Redesigning a minibinder for a Deinococcus MPN domain protein

The target, an MPN domain-containing protein from Deinococcus: MILRIPEVLWKELWSHAFRDAPRECVGLLAGNGNLVQAVYPLINVAHDPTRQYFADPQRLVRAMKVMQSEGMELLGIYHSHPNGPSVPSMTDVRNAEYDVPYLILNLRDAEVGAYLLPSKEQVDVQVA

The starting design, a 71-residue minibinder: MDREILLAAFRAILRMGATGDLFEEVRRLFEDDFDDRELAIIAAAVQEFQAGEGRRYPTLEEFFDSVEARQ

Folding the sequences together gives this model.
Amino acid sequence: MILRIPEVLWKELWSHAFRDAPRECVGLLAGNGNLVQAVYPLINVAHDPTRQYFADPQRLVRAMKVMQSEGMELLGIYHSHPNGPSVPSMTDVRNAEYDVPYLILNLRDAEVGAYLLPSKEQVDVQVA
Amino acid sequence: MDREILLAAFRAILRMGATGDLFEEVRRLFEDDFDDRELAIIAAAVQEFQAGEGRRYPTLEEFFDSVEARQ
């Protein structure tokens, strides 16, 4: 599986992750087929936001409504690890409830991994 | 009613670990986003899942479908 992300949206992901550090950021990737066309930054309201993420439910629902109204579907979910690797934690695997790639941005090393969860199958990301 | 949006709300409330007056918590969070019937579906789904009924289903989607169909 290959997920395609335009460079301008790719930069938006990293901007969001750096702006929120040392808190984990979280957001949605939307589009059609395998082409991301929009990024929806969300608000991390987790109890321990430097080590966990939990998207604000109102923002999540509203982002999904906008996505639908624009004829797009959910293509991925992203979050950051400000001081951790670009691989899913056990908590990430346990909490994954969407059948789309989970992108994990490692801020310290500027690395990204993308996975289907819970299987941890790797997904290729192409920045164009 | 958009099923994927209702399912997203269900998943969010379930992960919050809502307790106490579940319907009022769901209403407070989403009253501007859903009507009373939709809010009732979400609350019922969370209550049943927390009571263990959700363990009978292969996925949260299948569980939620069963609750929605009974409304």

The site is a helical stretch of the target from Pro57 to Gln68, together with Tyr53, Phe54, Glu97 and Tyr98 in loops and Asn95 in another helix. The binder meets it mainly through its first two helices and the loop after the second. All structures and outcomes here are computed rather than measured, so real binding may differ. Each design is built on and compared with the working design, the best one so far.

How would R15Y change the interaction with the target? Prediction: it would weaken it greatly. Arg15, in the binder's first helix, hydrogen-bonds to the backbone of target Tyr53 and rests against Phe54 and Asn95. With tyrosine, the complex has no reliable modelled arrangement. A stiff ring may fit poorly where a flexible chain lay.

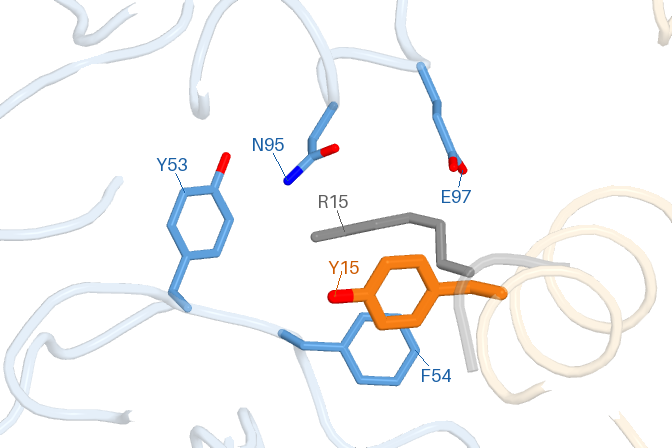
R15Y near target Tyr53, Phe54, Asn95 and Glu97, with the old side chain in gray, the new one in orange and the target's residues in blue. Each close-up shows one of several predicted models, with close polar atoms joined by dashes; only those that persist from model to model count as bonds in the text.

Suppose we swap in R15K. Would that be an upgrade for binding? Prediction: no, more of a wash. Lysine gives up the bond to target Tyr53 but still lies against Phe54, hydrogen-bonds to the backbone of Asn95 and forms a salt bridge with Glu97. The new contacts seem to offset the loss. The working design keeps arginine.

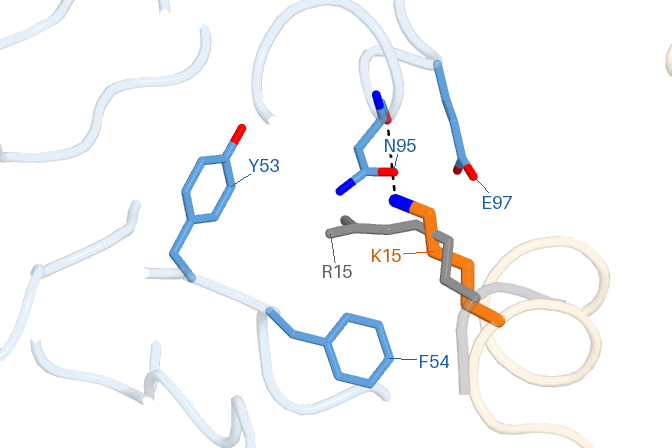
R15K with target Tyr53, Phe54, Asn95 and Glu97.

Could R15L and L60A together boost binding? Prediction: no, they likely reduce it sharply. No dependable pose emerges. Leucine cannot make Arg15's side-chain hydrogen bond. The binder's Leu60, in its fourth helix, has no lasting contact with the target, though shrinking it might disturb the binder's own fold. Either swap could be responsible.

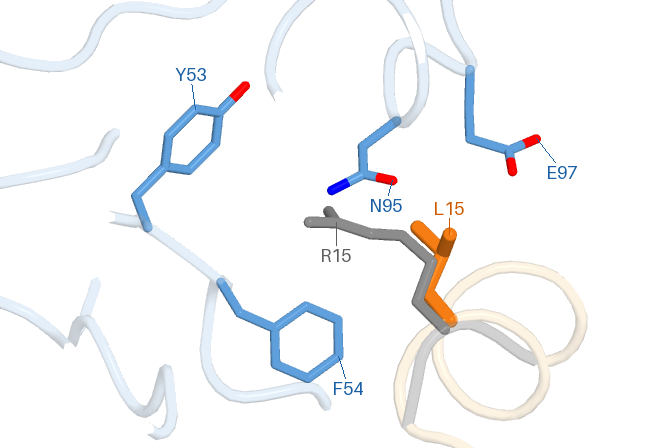
R15L with target Tyr53, Phe54, Asn95 and Glu97.

What would R11G do to the interaction? Prediction: it would weaken it. Arg11, in the binder's first helix, lies along target Glu97 and hydrogen-bonds to its backbone, while glycine hardly reaches that residue. Glycine also tends to destabilize helices, which may add to the cost.

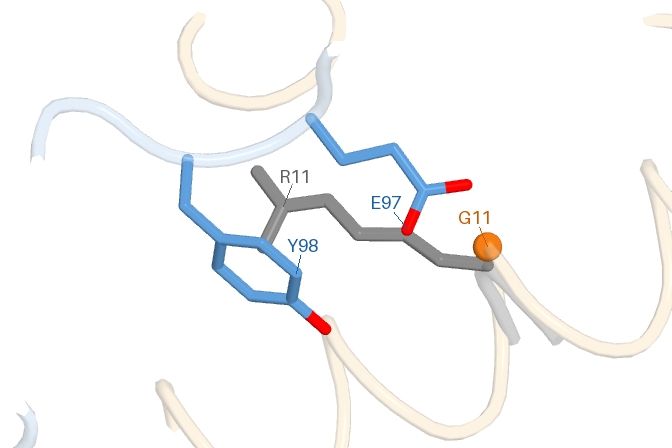
R11G with target Glu97 and Tyr98.

Would swapping in R15E be an upgrade? Prediction: no, binding stays about level. Glutamate retains only the contact with target Phe54. Elsewhere, binder Met16 leaves target Pro57 and binder Asp33 leaves target Val61. The contacts don't explain why this costs so little, but a positive charge at position 15 appears dispensable. Arginine stays.

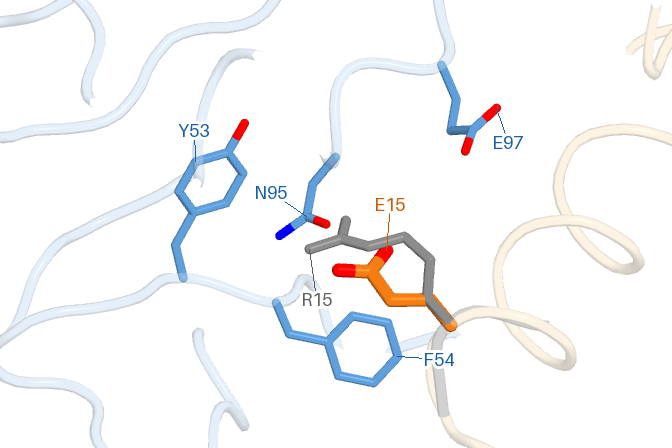
R15E with target Tyr53, Phe54, Asn95 and Glu97.

Could R11Q strengthen binding? Prediction: no, it likely reduces it. Glutamine still leans on target Glu97 but lacks the backbone hydrogen bond, and a new contact between binder Phe34 and target Lys65 does not make up for the swap. Since glycine also falls short, arginine's reach and positive charge probably suit this acidic neighbor.

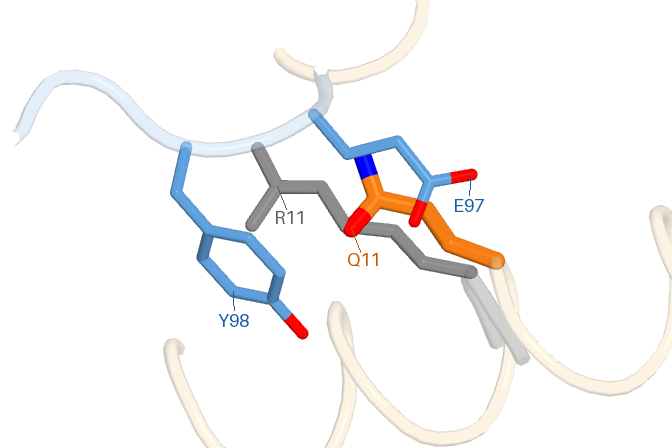
R11Q with target Glu97 and Tyr98.

How would A8V change the interaction? Prediction: it would strengthen it. Ala8, in the binder's first helix, touches only target Met64, whereas valine also reaches the target's Leu60. Filling out this hydrophobic patch seems to outweigh the losses: binder Arg11's hydrogen bond to Glu97, Met16's contact with Pro57 and Asp33's with Val61. A8V joins the working design.

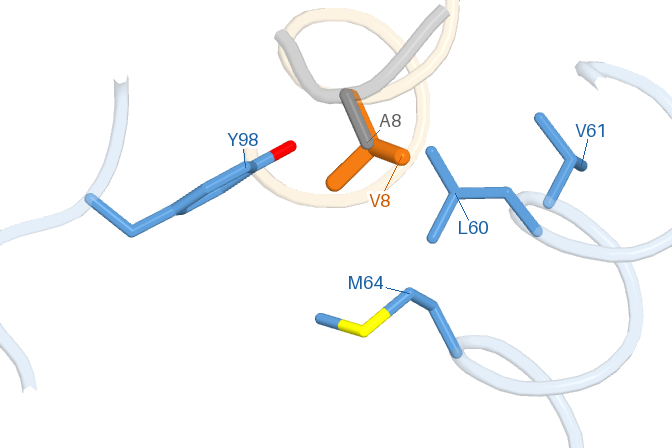
A8V with target Leu60, Val61, Met64 and Tyr98.

Suppose we try I5E. Would binding benefit? Prediction: no, it is a large downgrade. Ile5, early in the binder's first helix, nestles against target Met64 and Lys65. With glutamate, no trustworthy pose is found. Even with a lysine nearby, a charge is probably a poor substitute for hydrophobic bulk against methionine.

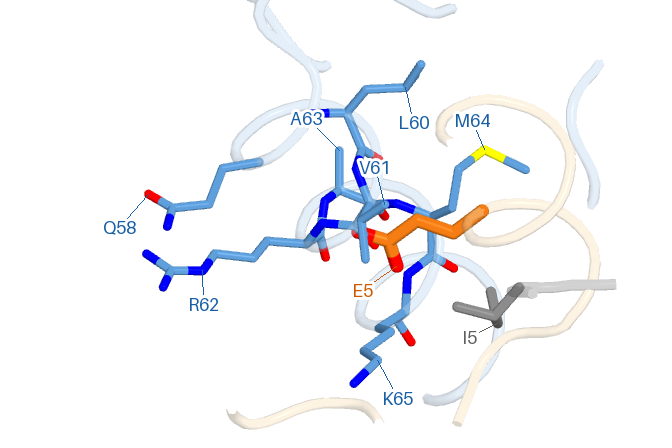
I5E laid onto the earlier design's pose, with target Gln58, Leu60, Val61, Arg62, Ala63, Met64 and Lys65.

Could A9L with M16L boost binding? Prediction: no, the pair likely cuts it severely. Both positions are in the binder's first helix, where Ala9 grazes target Val61 and Met16 touches Phe54. The variant has no convincing placement on the target. Leucine might crowd the space at position 9 or fit badly at 16, and this design cannot separate the two.

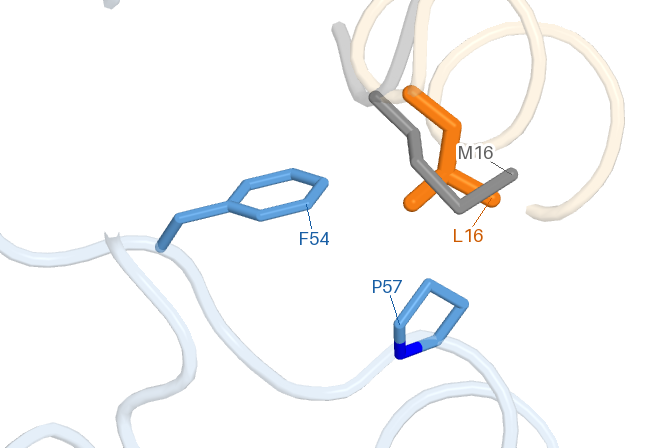
M16L with target Phe54 and Pro57.

How would I5V affect the interaction? Prediction: it would weaken it. Valine, one carbon smaller than isoleucine, holds on to target Lys65 but no longer reaches Met64. Together with the glutamate result, this suggests that binder position 5 needs both hydrophobic character and enough length.

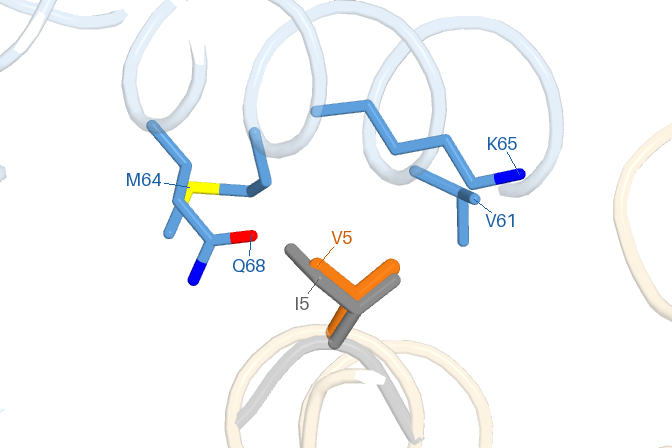
I5V with target Val61, Met64, Lys65 and Gln68.

Say we swap in L29D. Is that an upgrade? Prediction: no, a steep downgrade. In the working design, Leu29 of the binder's second helix sits against target Pro57, and its backbone hydrogen-bonds to Gln58. Aspartate preserves the bond but loses the proline contact, while binder Val8 picks up target Tyr98. A short, charged side chain probably suits the nonpolar proline ring poorly.

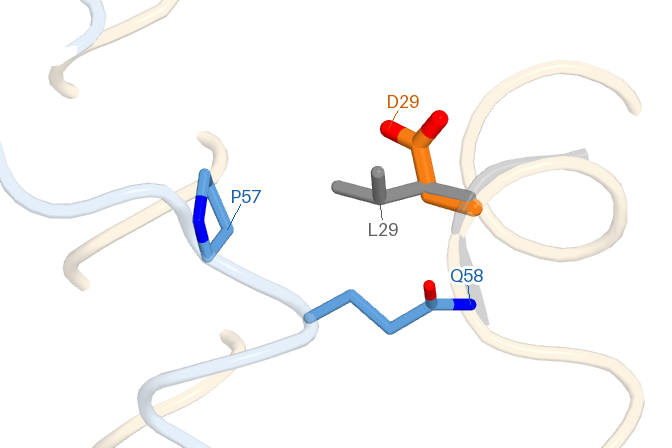
L29D with target Pro57 and Gln58.

Could M16S boost binding? Prediction: yes, it likely does. Binder Met16 touches target Phe54, and the much smaller serine does too, so the contacts leave the gain unexplained. Methionine's extra bulk may simply be unhelpful here. The working design now carries A8V and M16S.

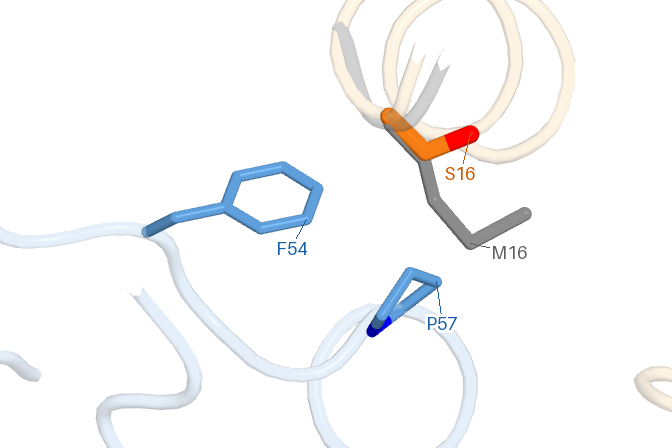
M16S with target Phe54 and Pro57.

How would L29I and D33L together change the interaction? Prediction: they would strengthen it. Asp33, in the loop after the binder's second helix, forms a salt bridge with target Arg62. Leucine trades that for packing against Gln58, Val61 and Lys65, and the backbone hydrogen bond to Lys65 survives. Binder Ile29 only brushes Pro57 and Gln58, losing Leu29's backbone bond to Gln58, but binder Glu31 now hydrogen-bonds to that glutamine.

Broader nonpolar packing may be worth more than the salt bridge, though neither swap is tested alone. Both enter the working design.

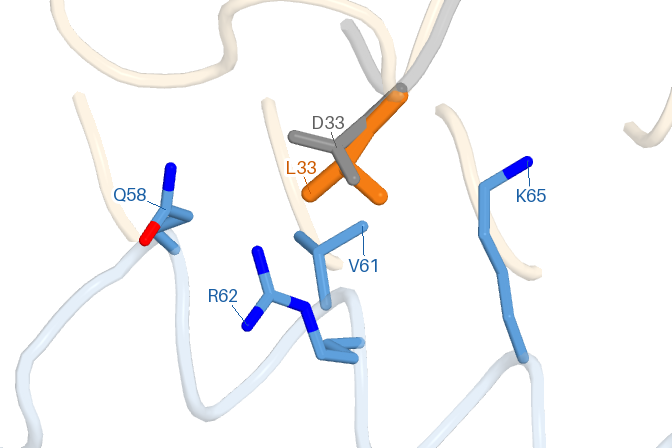
D33L with target Gln58, Val61, Arg62 and Lys65.

Suppose we make the swap R15V. Would that improve binding? Prediction: no, it is a downgrade. Valine keeps binder Arg15's contact with target Phe54 but loses those with Tyr53 and Asn95. Glutamate shows a similar loss at little cost in an earlier background, so valine's short, branched, nonpolar shape, which is also less at home in a helix, may be the trouble.

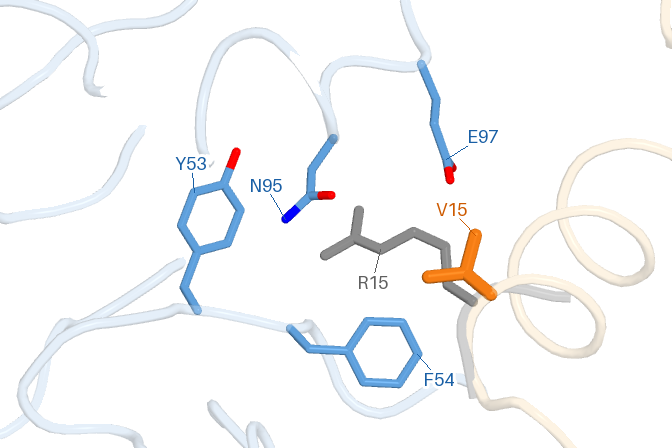
R15V with target Tyr53, Phe54, Asn95 and Glu97.

Could R15F strengthen binding? Prediction: no, it likely reduces it. The ring lies against target Phe54 and Glu97, giving up arginine's hydrogen bond to Tyr53 and its contact with Asn95. As with tyrosine, a rigid aromatic seems ill suited to this partly polar corner.

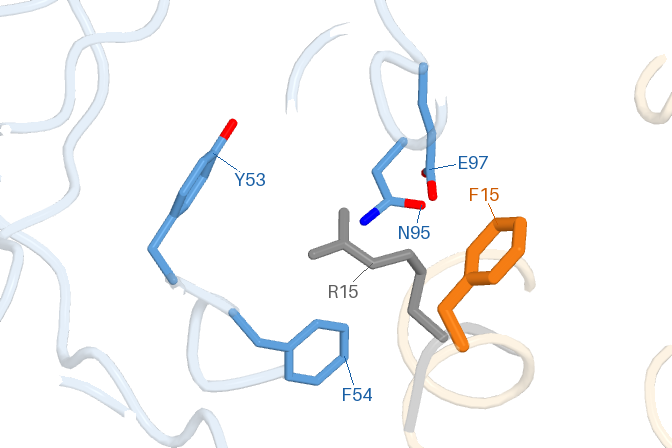
R15F with target Tyr53, Phe54, Asn95 and Glu97.

What would A9L with R15Q do to the interaction? Prediction: they would weaken it drastically. Binder Ala9 skims target Val61 and Arg15 spans Tyr53, Phe54 and Asn95, but the variant yields no credible pose. Glutamine resembles the tolerated glutamate, and both designs containing A9L lose their pose, so crowding at position 9 is a reasonable suspect. Neither design isolates it.

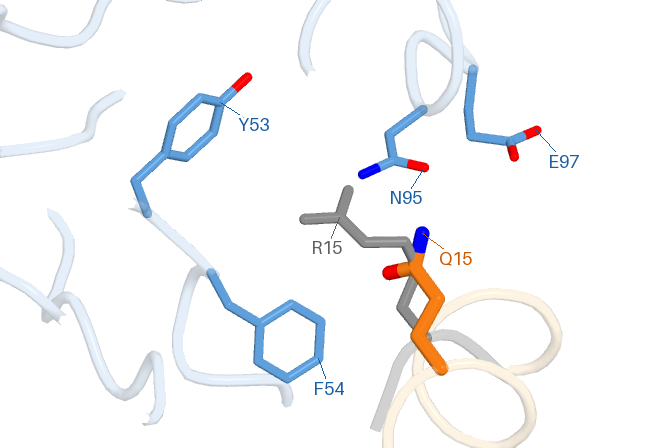
R15Q with target Tyr53, Phe54, Asn95 and Glu97.

The best design overall combines A8V, M16S, L29I and D33L. It is predicted to bind far better than the starting design, and its interface is modelled with confidence.

Its sequence: MDREILLVAFRAILRSGATGDLFEEVRRIFEDLFDDRELAIIAAAVQEFQAGEGRRYPTLEEFFDSVEARQ

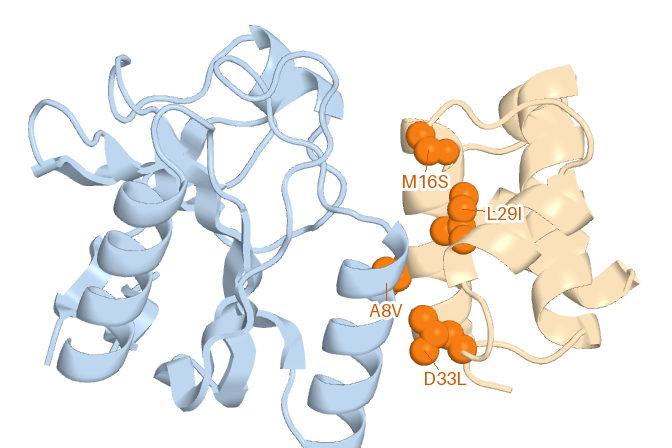
The whole final complex, with the target in pale blue, the binder in pale orange and the side chains that differ from the start as orange spheres.

The predictions favor a binder that covers the target's helix with well-fitted nonpolar side chains. Binder Ile5 meets Met64 and Lys65, Val8 meets Leu60, Met64 and Tyr98, and Ala12 sits on Pro57. Binder Phe30, Leu33 and Phe34 gather around target Val61. Of these, positions 12, 30 and 34 were never varied.

Around that core, the predictions favor polar residues: arginine at binder position 11 beside target Glu97, a flexible, charged side chain at 15 beside Phe54, and a small serine at 16. Binder Asp2 and Glu31 add hydrogen bonds to target Gln68 and Gln58. The swaps to avoid are acidic residues at 5 or 29, valine at 5, glycine or glutamine at 11, aromatics or valine at 15 and, less certainly, leucine at 9 or 15.